Mutating a nanobody against a Bacillaceae histidine kinase

The site on this histidine kinase from Bacillaceae posed a mixed chemical problem. Its helices and loops placed methionines, leucines and tyrosines near aspartates and lysines, so a binder had to cover greasy surface without stranding charged groups away from water. All structures and changes in binding described here were computed, not measured.

Target sequence: MEQRLEELREQLAPLCRSKAEEMALWGYDQVDPDLIWKVAAEDVRKKRTLKIHQVANAILSMKPNRLMDYLMKEMYRKK

Starting nanobody: QVQLVESGGGLVQAGASLRLSCAASGSISSNSIFAMGWYRQAPGKQRELVAAIFSIGGITNYADSVKGRFTISRDRAKNMVYLQMNSLKPEDTAVYYCNFYYIRGGDLESSWGQGTQVTVSS

Here is the predicted structure of the unmutated complex.
């Protein structure tokens, strides 16, 4: 799973950059493409078999409120 | 390595105001910071999130106990975050810590400062 995710990360990096640019219209700071990847990878880790289209769809469908939910969760975990 | 320095604490009477500041030193890009927060810890209690500001939309979140009294803000160019605390109560007495959340080398990281003491007397 993790080795497959690393391979897909390289292939999907341009998509993460494109998504980050799309997100820039929504925020004060530009969203780091590495954050896009980290959230998308978390969303697909539950699957038994990973296909590139599954990860690409997670990136393409990602909305700012999903990033907010992820970040809020992380901030409460840092107690 | 990122180091955070809190300042602006002190001893004040109930009803007073204080402004806390937090500065980041070290190598960190402002574009890699996705959230910053203020936490507080009173003696014998767990550290709690007081206020957060997110890179996405500049969205803020506050603990219920401080809503309407505290305001978080940031200076992105200087990697600074502030907490304006108005109408202070004895219950606000605590050590206040800032925290920055950022991406470094593909990993999600955070750093804590030493804290600044706020004491509110009745």
């Amino acid at each position: 799973m993790e080795q497959r995710l690393e391979e897909l990360r390289e292939q999907l990096a341009p998509l993460c950059r494109s998504k980050a640019e799309e997100m820039a219209l929504w925020g004060y700071d530009q969203v780091d493409p590495d954050l896009i990847w980290k959230v998308a990878a978390e969303d697909v880790r539950k699957k038994r078999t990973l296909k590139i289209h599954q990860v690409a769809n997670a990136i393409l469908s990602m909305k700012p409120n999903r990033l907010m939910d992820y970040l809020m969760k992380e901030m409460y975990r840092k107690k | 390595q990122v180091q955070l320095v809190e300042s602006g604490g002190g001893l004040v009477q109930a009803g007073a105001s204080l402004r806390l500041s937090c500065a980041a030193s070290g190598s960190i890009s402002s574009n890699s910071i996705f959230a910053m927060g203020w936490y507080r810890q009173a003696p014998g209690k767990q550290r709690e999130l007081v206020a957060a500001i997110f890179s996405i939309g500049g969205i803020t979140n506050y603990a219920d106990s401080v809503k309407g009294r505290f305001t978080i803000s940031r200076d992105r160019a200087k990697n600074m975050v502030y907490l304006q605390m108005n109408s202070l109560k004895p219950e606000d007495t605590a050590v206040y810590y800032c925290n920055f959340y950022y991406i470094r080398g593909g990993d999600l990281e955070s750093s804590w400062g030493q804290g600044t003491q706020v004491t509110v007397s009745s």

Numbering ran sequentially along each chain, not by an antibody scheme. Every mutation was in the nanobody, and each mutant was compared with the working design, the best one so far. The starting nanobody had no reliably modelled binding position.

Mutant 1. Changing phenylalanine 54 to proline and isoleucine 56 to tyrosine, both in CDR2, was predicted to be harmful. The nanobody could not be placed reliably before or after, so no contacts explained the decline. The pair was discarded.

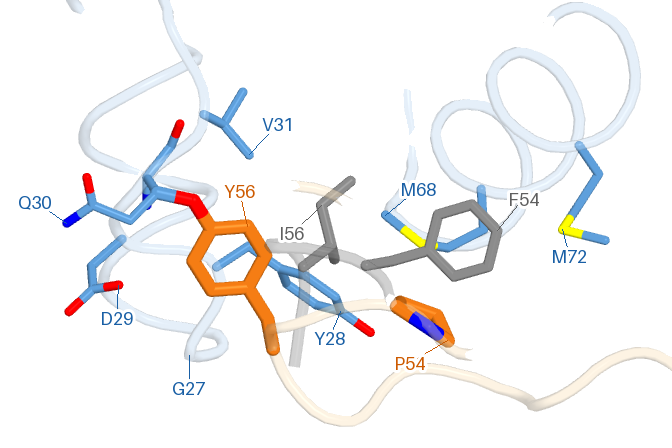
Phenylalanine 54 to proline and isoleucine 56 to tyrosine near target Tyr28, Val31 and Met68, with old side chains gray, new ones orange and target residues blue. In every panel, a dashed line is a polar contact in that particular model; the text counts only contacts that most of the models share.

Mutant 2. Isoleucine 56 to tyrosine alone ranked about the same and was not kept. The model did now place the nanobody, with its Tyr56 against target Tyr28, Val31, Met68 and Leu71. This neutral result suggested that the proline had been the liability in mutant 1.

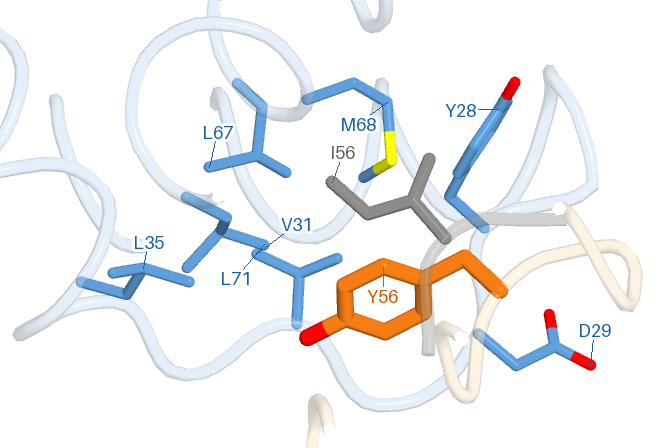
Isoleucine 56 to tyrosine near target Tyr28, Val31, Met68 and Leu71.

Mutant 3. Serine 30 to lysine in CDR1, with serine 55 to glycine in CDR2, was predicted to be harmless but no help. The binding position remained uncertain, and both serines stayed.

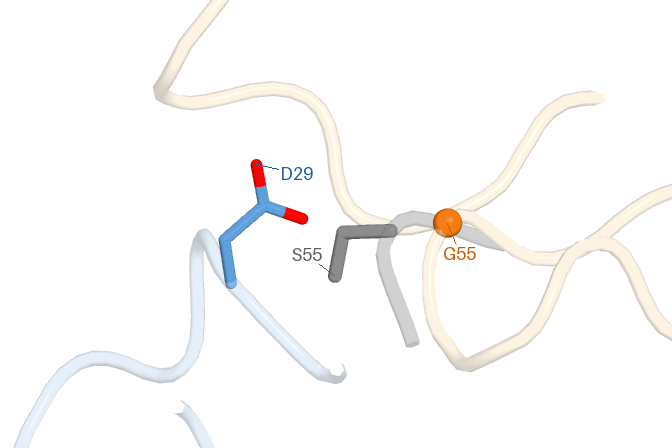
Serine 55 to glycine near target Asp29.

Mutant 4. Phenylalanine 34 to valine in CDR1 ranked far better and became the working design. The previously unplaced nanobody settled with its Val34 against target Leu35 and Leu71. A compact hydrophobic side chain probably fitted these leucines where a ring had obstructed close approach.

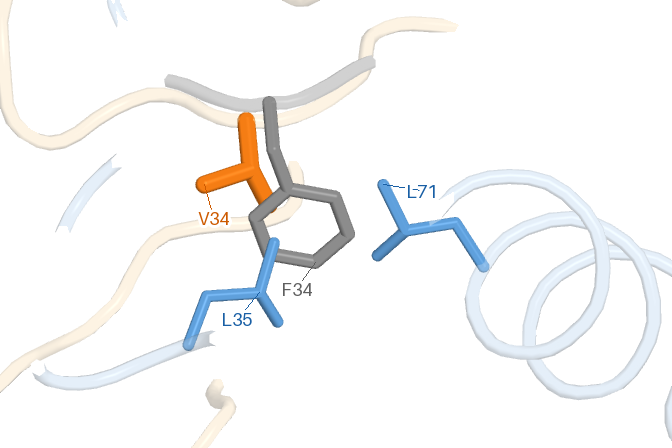
Phenylalanine 34 to valine beside target Leu35 and Leu71.

Mutant 5. Alanine 52 to phenylalanine in CDR2 was predicted to be very harmful and was rejected. The alanine had rested against target Met75, whereas the mutant had no dependable binding position. There was probably too little room for a ring.

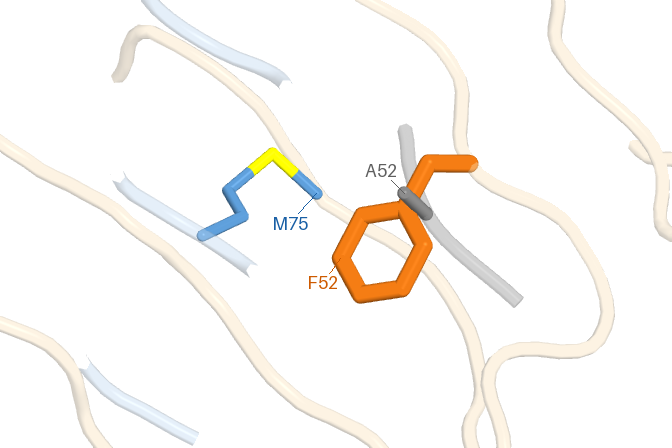
Alanine 52 to phenylalanine beside target Met75.

Mutant 6. Combining valine 34 to tyrosine with alanine 52 to tryptophan ranked far worse. Small residues touching target Leu35, Leu71 and Met75 had given way to aromatics, and the binding position again became uncertain. Crowding was plausible at either position, and neither mutation was kept.

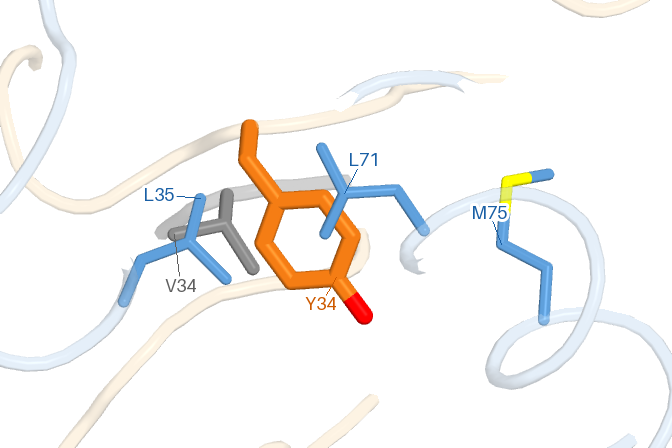
Valine 34 to tyrosine near target Leu35, Leu71 and Met75.

Mutant 7. Serine 55 to threonine and isoleucine 59 to methionine, both in CDR2, left the ranking essentially unchanged. Threonine grazed target Asp29 and Gln30 as serine had, and methionine preserved the contact with target Met68, although nanobody Phe54 lost its own. These conservative swaps were not retained.

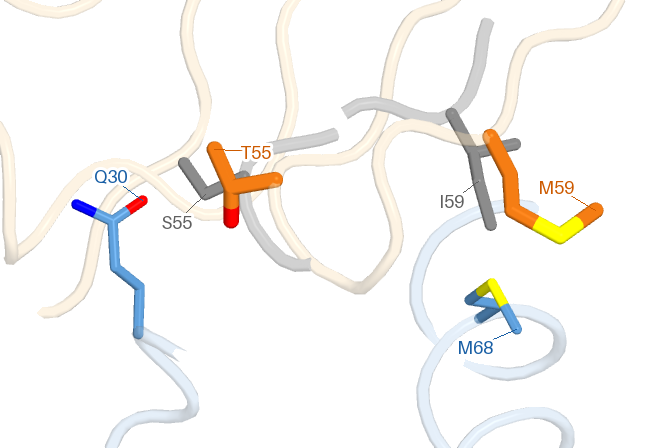
Serine 55 to threonine and isoleucine 59 to methionine near target Gln30 and Met68.

Mutant 8. Isoleucine 59 to proline, with isoleucine 103 to threonine in CDR3, was predicted to be neutral and was set aside. Proline gave up the contact with target Met68. Threonine kept isoleucine's contacts with target Asp32, Asp34 and Leu35 and added a hydrogen bond to Asp32. Gains and losses, here and elsewhere, may have cancelled.

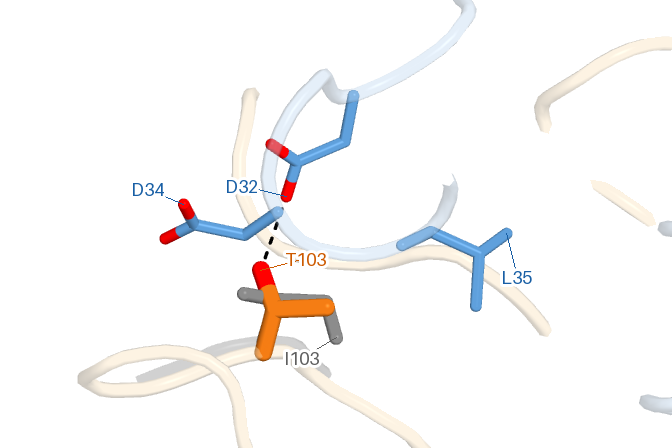
Isoleucine 103 to threonine beside target Asp32, Asp34 and Leu35.

Mutant 9. Serine 32 to tyrosine and valine 34 to tryptophan, both in CDR1, ranked far worse and were dropped. Tyrosine made fuller contact with target Asp32, but tryptophan retained only Leu71 of the two target leucines. Nanobody Tyr101 also lost hydrogen bonds to target Lys79 and the Glu74 backbone. Bulk at position 34 was again suspect, though not isolated.

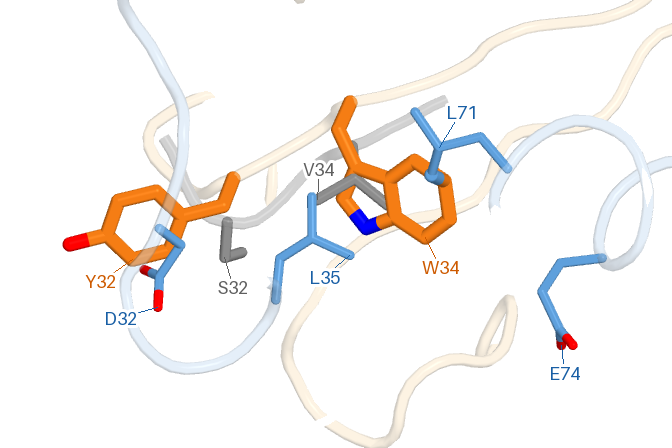
Serine 32 to tyrosine and valine 34 to tryptophan near target Asp32, Leu35 and Leu71.

Mutant 10. Isoleucine 103 to methionine was predicted to be helpful and joined the working design. It touched the same target residues, Asp32, Asp34 and Leu35. Elsewhere, nanobody Leu108 gained contact with target Lys38, and nanobody Asn61 lost a hydrogen bond to target Tyr76. The flexible, unbranched chain may have fitted more closely, but the contacts alone did not explain the gain.

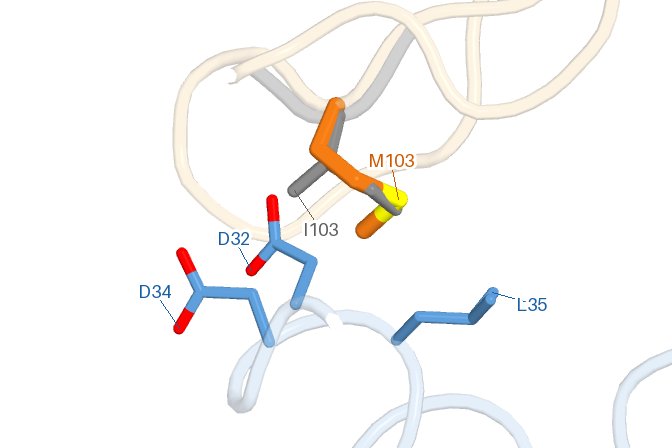
Isoleucine 103 to methionine beside target Asp32, Asp34 and Leu35.

Mutant 11. Isoleucine 56 to tyrosine, now with glycine 57 to lysine in CDR2, ranked better, and both were carried forward. Tyrosine kept contact with target Tyr28 and Val31 while exchanging Leu67 and Met68 for Leu71. Lysine lay against target Gly27 and Tyr28, where glycine had only brushed the loop. Fuller coverage of that loop may have helped. Tyrosine alone had been neutral in a different background, so neither mutation could take sole credit.

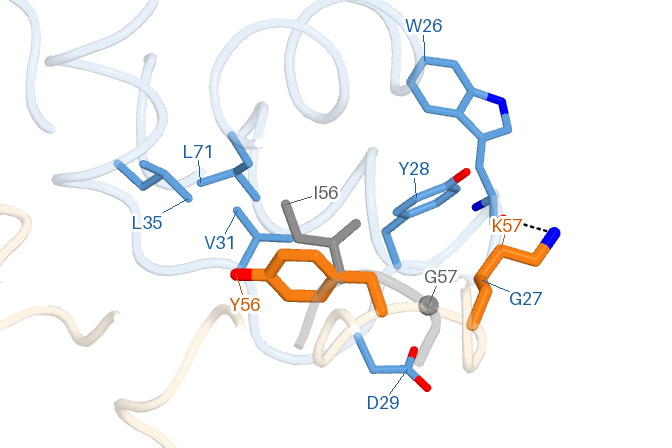
Isoleucine 56 to tyrosine and glycine 57 to lysine near target Gly27, Tyr28, Val31 and Leu71.

Mutant 12. Tyrosine 101 to leucine and serine 110 to aspartate, both in CDR3, were together predicted to be helpful and were adopted. Leucine retained contact with target Met75 but gave up tyrosine's hydrogen bonds to Lys79 and the Glu74 backbone. Aspartate formed a salt bridge with target Lys78, where serine had made no lasting contact. Nanobody Tyr39 and Asn99 also closed on that lysine, and these gains may have outweighed the lost bonds.

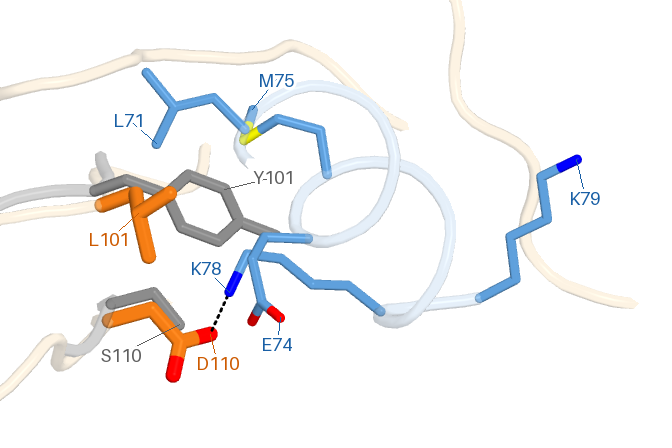
Tyrosine 101 to leucine and serine 110 to aspartate near target Glu74, Met75, Lys78 and Lys79.

Mutant 13. Asparagine 61 to glutamate in CDR2, with leucine 101 to asparagine, ranked level with the working design and was not kept. Glutamate preserved a hydrogen bond to target Tyr76 but lost contact with Met72. The new Asn101 traded packing against target Met75 for a hydrogen bond to Lys78, apparently an even exchange for the pair overall.

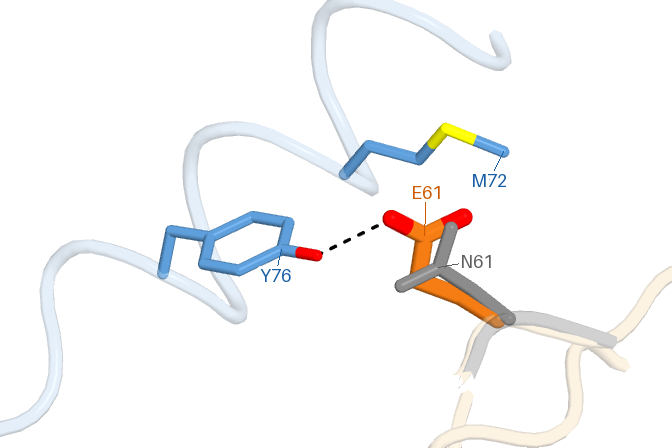
Asparagine 61 to glutamate beside target Met72 and Tyr76.

Mutant 14. Valine 34 to methionine plus methionine 103 to lysine was predicted to be strongly harmful and was rejected. Met34 lost target Leu35 and reached toward Tyr28 and Gln30. Lys103 left target Asp32, Asp34 and Leu35 to hydrogen-bond with the Gln30 backbone. Nanobody Tyr56 also lost target Val31 and Leu71, suggesting a shifted interface that either mutation could have caused.

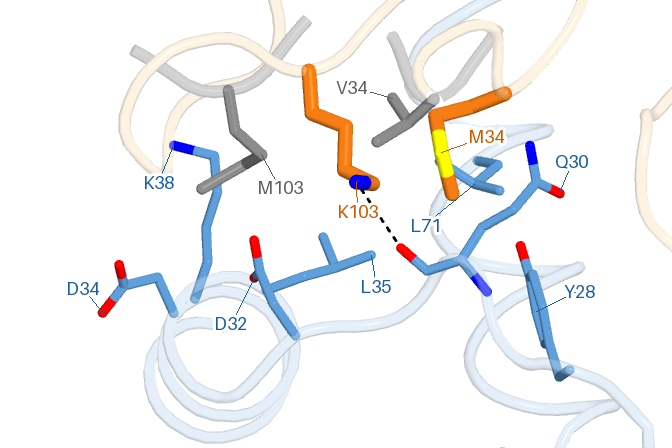
Valine 34 to methionine and methionine 103 to lysine near target Gln30, Asp32, Leu35 and Leu71.

Mutant 15. Methionine 103 to arginine alone ranked far worse, so methionine stayed. Arginine formed a salt bridge with target Asp32 but lost Asp34 and Leu35, and nanobody Leu108 also left that leucine. An exposed charge pair apparently could not repay the lost packing.

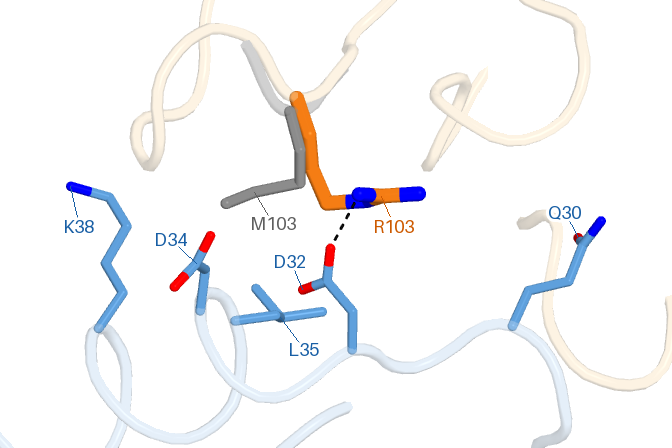
Methionine 103 to arginine near target Asp32, Asp34 and Leu35.

Mutant 16. Glycine 37 to phenylalanine in CDR1, with aspartate 107 to serine in CDR3, was predicted to be harmful and was discarded. The ring pressed against target Met75, which glycine had only grazed, and Lys78, but nanobody Ala35 and Phe54 lost their Met75 contacts. Serine forfeited the salt bridge with target Lys38. Either loss could have contributed.

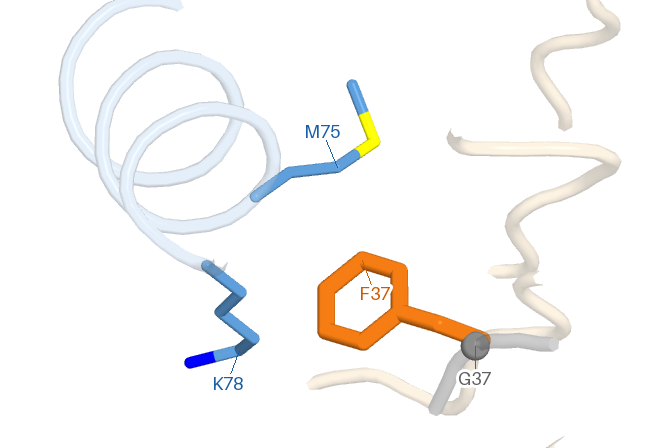
Glycine 37 to phenylalanine beside target Met75 and Lys78.

The best design overall was mutant 12, carrying Val34, Tyr56, Lys57, Leu101, Met103 and Asp110. It ranked far better than the start and had a confidently predicted interface.

Final nanobody: QVQLVESGGGLVQAGASLRLSCAASGSISSNSIVAMGWYRQAPGKQRELVAAIFSYKGITNYADSVKGRFTISRDRAKNMVYLQMNSLKPEDTAVYYCNFLYMRGGDLEDSWGQGTQVTVSS

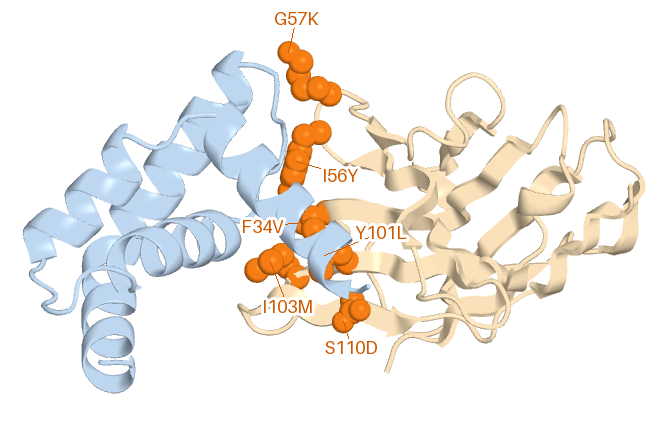
The final complex, with the target pale blue, the nanobody pale orange and side chains that differ from the start as orange spheres.

The predictions favored a closely fitted hydrophobic center. A compact valine at nanobody position 34 suited target Leu35 and Leu71, while nanobody Phe54 spanned target Met68, Leu71, Met72 and Met75. Nanobody Ala35, Tyr39 and Leu101 also covered Met75, and nanobody Tyr56, Lys57 and Ile59 gathered around target Tyr28. Position 103 did best with a flexible, uncharged side chain that stayed on target Leu35.

Around this center, the favored design paired acidic side chains at 107 and 110 with target Lys38 and Lys78, and its Asn61 hydrogen-bonded to target Tyr76. The predictions argued against larger side chains at 34, aromatic rings at 52 and positive charge at 103, despite the target aspartates nearby. More tentatively, they disfavored proline at 54 and adding a ring at 37 while removing the acid at 107.